Scientist: What is the target, and where does the binder sit on it?

Colleague: It is a CSN8/PSMD8/EIF3K domain-containing protein from Bilateria, possibly just one domain of it. The site is mostly helical, with acidic residues beside leucine, tyrosine and basic side chains. All structures and outcomes here are computed, not measured.

Scientist: The target sequence is: MVINNNIEKLAEDLEKQELEAPNGIPLPQIYAQLLAIYLYQNDLCNAKYLWKRIPVNVKSSNPELGNIWTVGQHMWKRDFPAIYKALNAVTWSDSVAEIMKILHGKAPCL

The starting design, a 75-residue minibinder, is: MSSLDRVPDFFEKLLKAKESKTEKVVKKARRFLKRNGFKSKSDANDAISFLRYKAKEYGVSASLVKELIKVLKSF

Here is the predicted structure of the unmutated complex.
């Protein structure tokens, strides 16, 4: 995935894909990308409600979602050492790698 | 972030009512927001986030959710 400089437009496109998805359940990479974008934006309310609406079976089948959420939990706590550790502990999939990289670069400013 | 204001409570009740006529739901939402409004776009964004979550929980149609999001963004 190529991220241009308009992350808000990407989020809007992903939100549309989730809403219009069959049975309201998009491909798991939609959830992963959107969750990562919300963390990058420091929009923890959106990240929390997204996490709460992902079905349990999707979470269990896609462990990367939990790995992204762990970063988000550390952000809620403002535990900066833990944020960096969690970001570095995982080799991120292609779908979120670029987003997680720019999040890593932004973390000092959080 | 104001997740505890009256707007989330109103929209949760609105979704639970399962009104089949979208125009009625939108009209109620507009009237409520004219009276109560938002102090900032951040509050509107938080309400939209809550709406997306609760709409999925209650199995509300995508078309109704789209219309309600449009209403929330217009205030």
């Amino acid at each position: 995935m190529v991220i241009n400089n308009n992350i808000e437009k990407l989020a809007e496109d992903l939100e549309k894909q989730e809403l219009e998805a069959p049975n309201g359940i998009p491909l798991p990479q939609i959830y992963a990308q959107l969750l990562a974008i919300y963390l990058y934006q420091n929009d923890l309310c959106n990240a929390k409600y997204l996490w709460k609406r992902i079905p349990v079976n999707v979470k269990s089948s896609n462990p990367e979602l939990g790995n992204i959420w762990t970063v988000g939990q550390h952000m809620w706590k403002r535990d900066f050492p833990a944020i960096y550790k969690a970001l570095n502990a995982v080799t991120w999939s292609d779908s979120v790698a670029e987003i997680m990289k720019i999040l890593h670069g932004k973390a000092p400013c959080l | 972030m104001s997740s505890l204001d009256r707007v989330p409570d109103f929209f949760e009740k609105l979704l639970k009512a399962k009104e089949s006529k979208t125009e009625k739901v939108v009209k109620k939402a507009r009237r409520f927001l004219k009276r109560n409004g938002f102090k900032s776009k951040s509050d509107a964004n938080d309400a939209i986030s809550f709406l997306r979550y609760k709409a999925k929980e209650y199995g509300v149609s995508a078309s109704l959710v789209k219309e309600l999001i449009k209403v929330l963004k217009s205030f």

True or false: the first trial, K66R in binder helix 4, would boost predicted affinity.

Colleague: True, predicted affinity goes up. Both lysine and arginine form a salt bridge with target E20. Arginine's longer reach and broader charged group may suit that pairing better. K66R is carried forward.

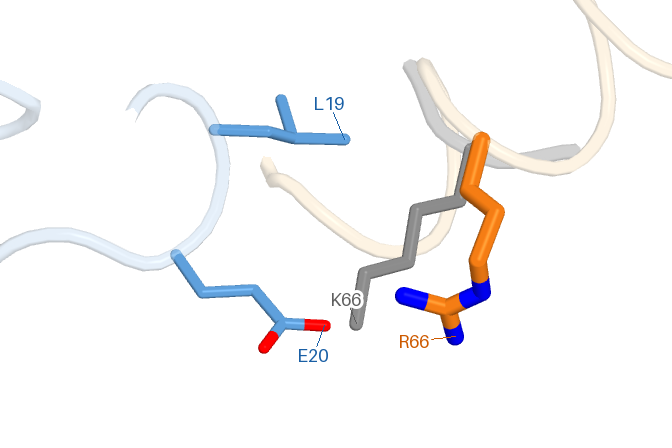
K66R beside target L19 and E20, with the old side chain gray, the new one orange and target residues blue. Dashes in these pictures mark polar contacts in a single prediction; the description keeps to bonds found in a majority of the models.

Scientist: I wonder whether S49V, in helix 3, makes this a weaker binder.

Colleague: Yes, a far weaker one in the prediction. Binder S49 hydrogen-bonds to target N46 and lies against target N46 and Y49. With valine, no reliable binding arrangement emerges. Its branched side chain may be too bulky for this close approach.

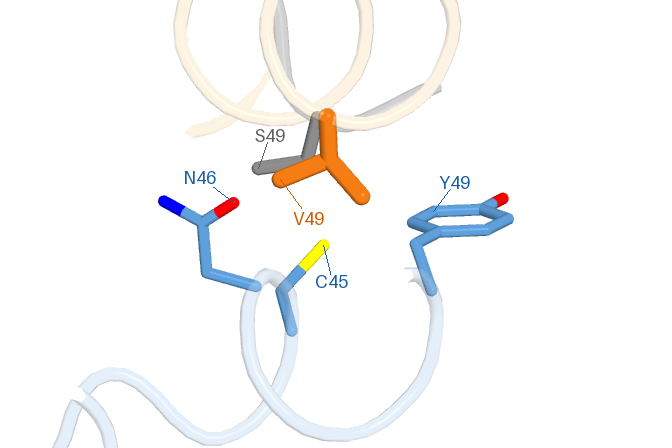
S49V laid onto the earlier design's pose, with target C45, N46 and Y49.

Scientist: Does the variant with S49T, F50M and A62V bind more tightly than the best design so far?

Colleague: No, it is predicted to bind far less tightly. The original serine and phenylalanine touch target Y49, and the alanine touches target L19. The variant cannot be placed with confidence, and no single substitution can be blamed.

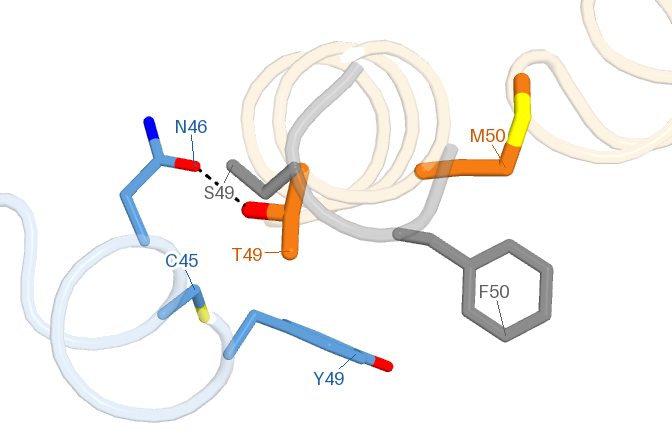
S49T and F50M near target C45, N46 and Y49.

Scientist: Characterise the binding outcome of N45L, F50L and R52K together.

Colleague: Greatly impaired binding, as modelled. Beforehand, binder N45 hydrogen-bonds to target D43, binder F50 rests on target Y49, and binder R52 pairs with target E15. Afterwards the pose is uncertain. Leucine offers neither a hydrogen-bonding side chain nor an aromatic ring, though any of the three changes could be responsible.

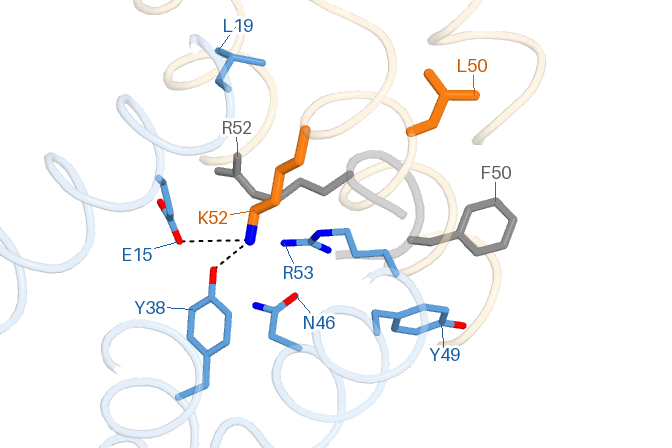
R52K and F50L with target residues including E15, Y49 and R53.

Scientist: True or false: relative to the best design so far, F32V would favor binding.

Colleague: False; it is expected to disfavor binding. Neither residue at this helix 2 position keeps in contact with the target, so the contacts don't explain it. The smaller side chain might support the binder's own fold less well.

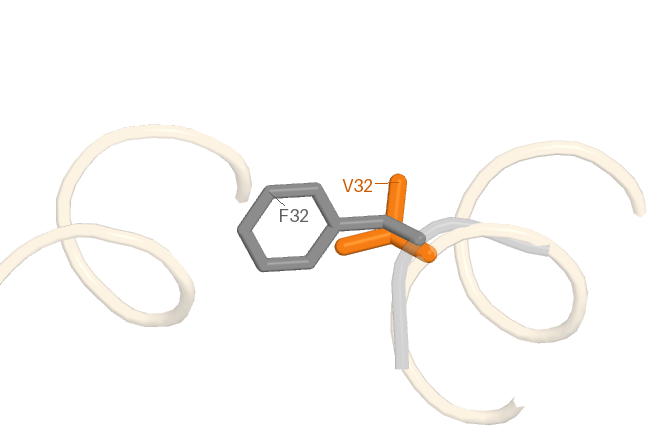
F32V, with no target residue close enough to draw.

Scientist: True or false: S49G would boost affinity for the target.

Colleague: True, computed affinity rises. Glycine gives up serine's packing but hydrogen-bonds to target N46 through its backbone, and the backbone of binder N45 now does too. Taken with valine's result, this suggests that helix 3 settles best with minimal bulk here. S49G joins K66R.

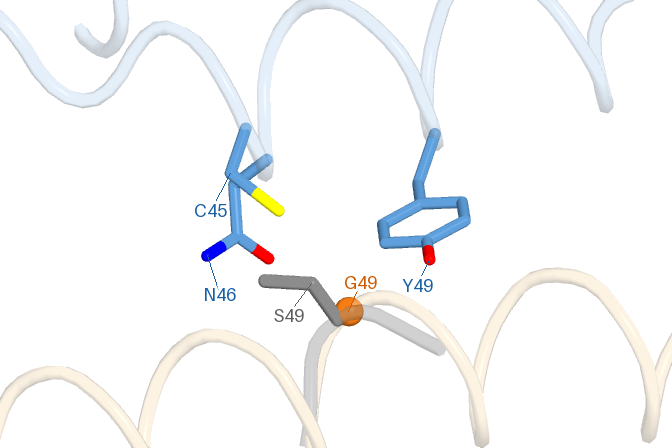
S49G beside target C45, N46 and Y49.

Scientist: Might you tell me if F50L alone makes this a weaker binder?

Colleague: Yes, much weaker, by prediction. Binder F50, in helix 3, lies against target Y49, whereas the leucine variant has no dependable pose. Leucine is also hydrophobic, so the flat aromatic ring probably matters.

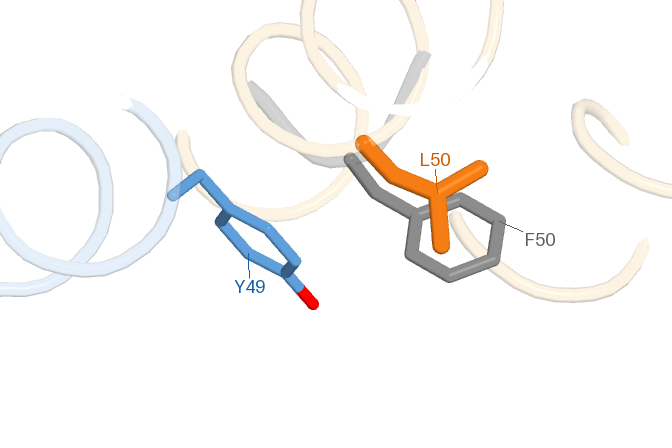
F50L next to target Y49.

Scientist: Does combining P8K, D46N and V65T give tighter binding than the best design so far?

Colleague: Yes, tighter binding is predicted. In helix 1, the new K8 hydrogen-bonds to target Y49, where proline has no lasting target contact. Binder N46 still touches target C45, but without aspartate's negative charge beside target D43. Binder T65 meets target L19, as valine does. The added bond and the relieved repulsion are both plausible causes, but neither is isolated. All three substitutions are kept.

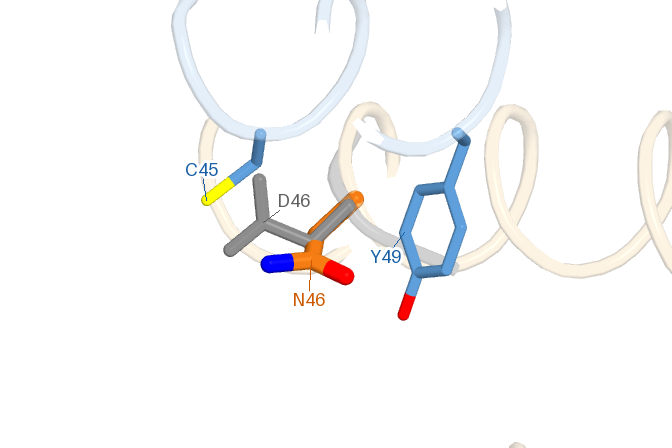
D46N with target C45 and Y49.

Scientist: Characterise the outcome of the trial with N46Q, F50N and Y53H.

Colleague: Severely impaired binding is expected. Binder N46 normally touches target C45, while binder F50 and Y53 both meet target Y49. The variant's placement is unreliable. Trading those aromatic side chains for smaller, more polar ones may remove needed packing, though their effects can't be separated from the glutamine's.

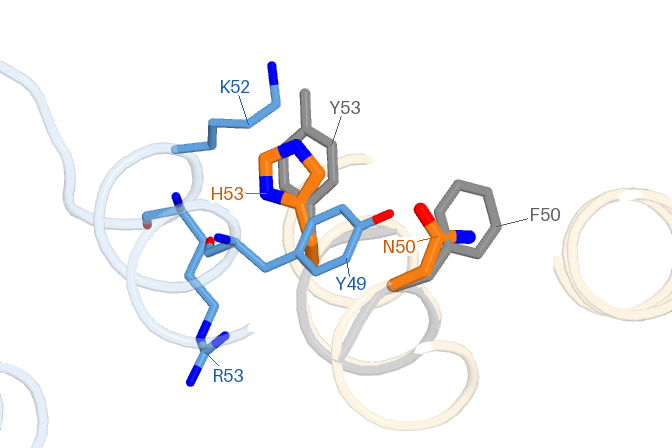
Y53H and F50N laid onto the earlier design's pose, with target Y49, K52 and R53.

Scientist: True or false: against the best design so far, N45D, F50A and A62E would favor binding.

Colleague: False; they would strongly disfavor predicted binding. No convincing complex emerges, but the old contacts suggest several possible reasons. Aspartate puts a negative charge by target D43, alanine removes the ring against target Y49, and glutamate brings charge to the target's hydrophobic L19.

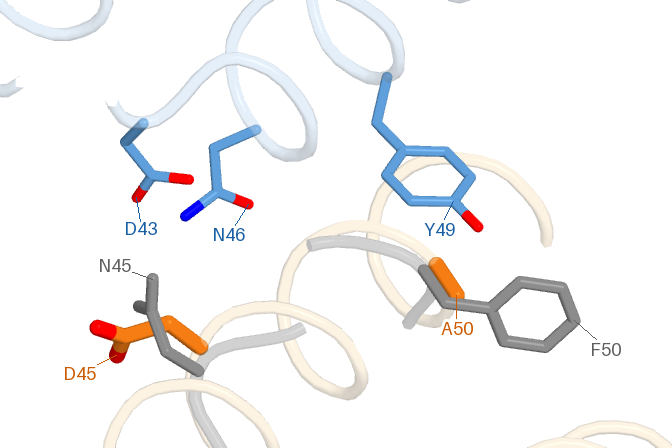
N45D and F50A near target D43, N46 and Y49.

Scientist: True or false: R52Q, in helix 3, would raise the binder's affinity.

Colleague: False; modelled affinity falls sharply. Binder R52 forms a salt bridge with target E15 and lies along target E15 and R53. Glutamine keeps only the R53 contact. Binder N45 also loses its bond to target D43, and binder A62 leaves target L19. The salt bridge seems to outweigh any repulsion between the two arginines.

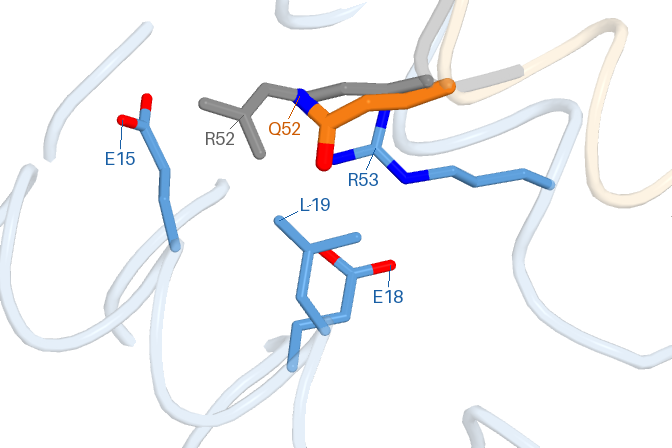
R52Q among target E15, E18, L19 and R53.

Scientist: I wonder whether Y53V weakens binding.

Colleague: Yes, greatly, according to the prediction. From helix 3, binder Y53 spans target Y49, K52 and R53, while valine reaches only Y49. Nearby contacts shift too: binder R52 moves its salt bridge from target E15 to E18, and binder N45 loses its bond to target D43. New hydrogen bonds elsewhere apparently cannot replace the ring's broad packing surface.

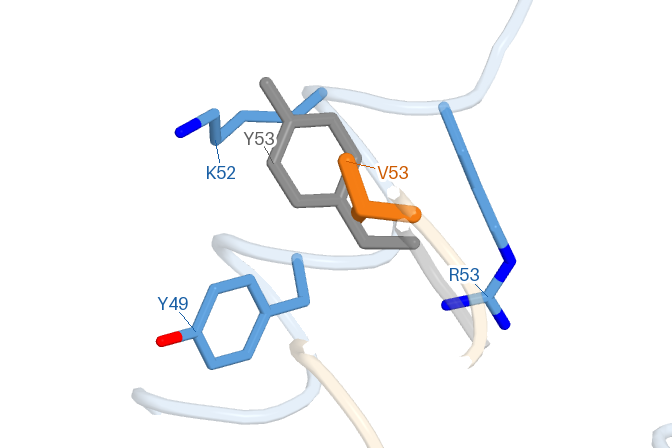
Y53V against target Y49, K52 and R53.

Scientist: Does the R52Q, Y53D and K56Q variant bind more tightly than the best design so far?

Colleague: No, far less tightly, as computed. Binder R52 and K56 ordinarily pair with target E15 and E18, with binder Y53 packed alongside. The variant has no trustworthy pose. Removing two positive charges and swapping a ring for an acid probably suits this acidic patch poorly.

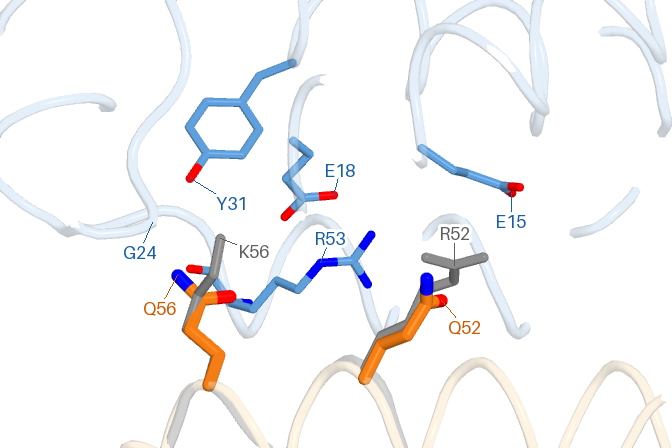
K56Q and R52Q laid onto the earlier design's pose, with target E15, E18, G24, Y31 and R53.

Scientist: Characterise the binding outcome of K56H.

Colleague: Predicted binding is heavily impaired. Binder K56, in helix 3, makes a salt bridge with target E18 and hydrogen-bonds to target Y31 and the backbone of target G24. Histidine retains the G24 bond and the packing against target R53, but loses E18 and Y31, probably because it is shorter and mostly uncharged.

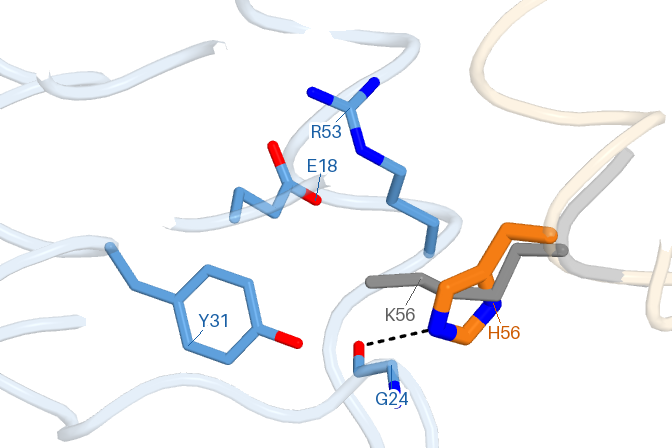
K56H with target E18, G24, Y31 and R53.

Scientist: True or false: relative to the best design so far, K8L, F50R and A62V would favor binding.

Colleague: False; they are predicted to disfavor it greatly. Leucine loses binder K8's hydrogen bond to target Y49. The new arginine still touches target Y49, and the valine target L19. Elsewhere, binder R52 switches its salt bridge from target E15 to E18, binder K56 loses its own, and binder N45 loses its bond to target D43. Which substitution drives this is unclear.

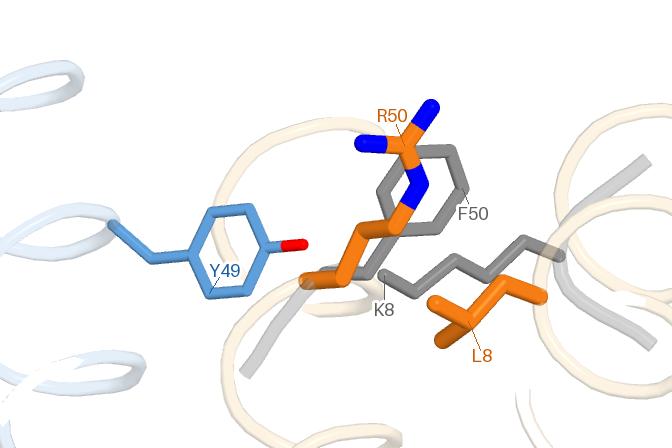
F50R and K8L around target Y49.

Scientist: True or false: K8R, K56R and T65V together would boost affinity.

Colleague: False; expected affinity drops steeply. Binder R8 still bonds to target Y49, and binder V65 still meets target L19. Binder R56 hydrogen-bonds to the backbone of target G24 and R53, but lacks lysine's links to target E18 and Y31. That suggests charge alone is insufficient there, although this trial doesn't isolate K56R.

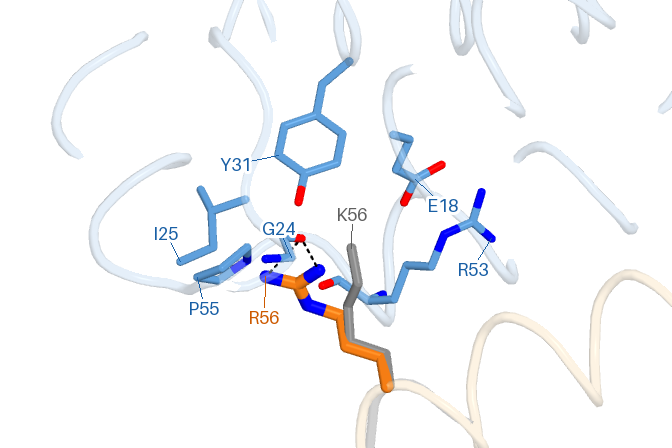
K56R with target residues including E18, G24, Y31 and R53.

Scientist: Could you tell me whether R66V makes a weaker binder?

Colleague: Yes, a weaker one is predicted. In the best design so far, binder R66 rests on target L19 and pairs with target E20. Valine only grazes L19 and cannot form a salt bridge, so both length and charge seem useful.

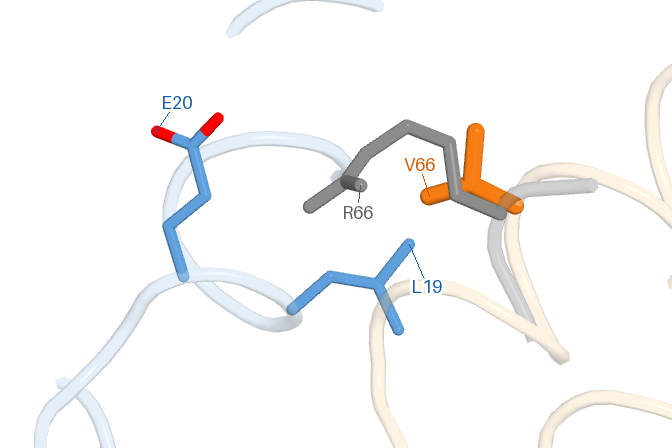
R66V beside target L19 and E20.

Scientist: Does the K56Y variant bind more tightly than the best design so far?

Colleague: No, much less tightly in the model. Tyrosine stays against target R53 but loses lysine's polar links to target E18, G24 and Y31. Binder R52 shifts its salt bridge from target E15 to E18, and binder R66 loses its pairing with target E20. As with histidine, a ring seems a poor replacement for a flexible, charged chain.

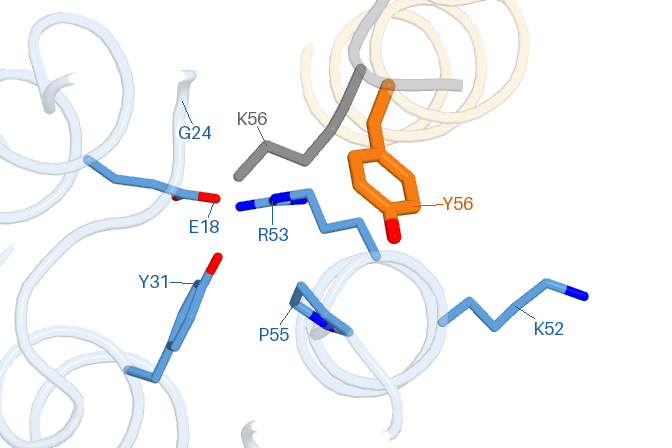
K56Y with target residues including E18, G24, Y31 and R53.

Scientist: Which design is best overall?

Colleague: The one carrying P8K, D46N, S49G, V65T and K66R. It is predicted to bind far better than the start, and its interface is modelled with confidence.

Its sequence is: MSSLDRVKDFFEKLLKAKESKTEKVVKKARRFLKRNGFKSKSDANNAIGFLRYKAKEYGVSASLTRELIKVLKSF

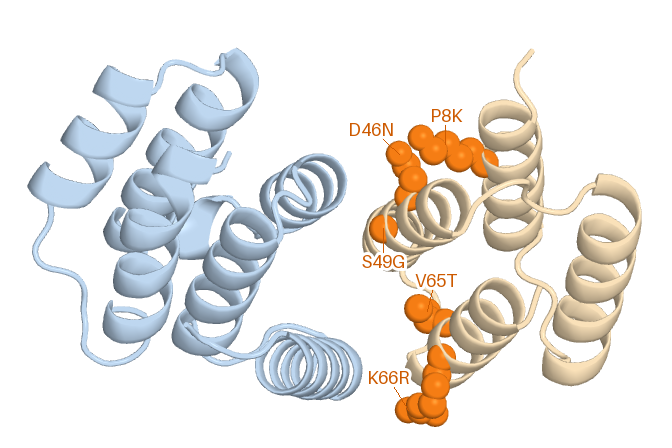
The final complex, with the target pale blue, the binder pale orange and side chains that differ from the start as orange spheres.

Scientist: So what does this target want from a binder?

Colleague: The predictions favor an interface carried by binder helix 3. It needs aromatic rings at positions 50 and 53 against target Y49, arginine at 52 for target E15, and lysine at 56 for target E18, G24 and Y31. Glycine suits the close approach at 49, and arginine at 66 in helix 4 suits target L19 and E20. Binder K8, N46 and T65 are favored as a group.

The predictions argue against branched bulk at binder position 49, giving up either aromatic side chain, removing the positive charge at 52, 56 or 66, and shrinking binder F32 to valine, even though it lies away from the target.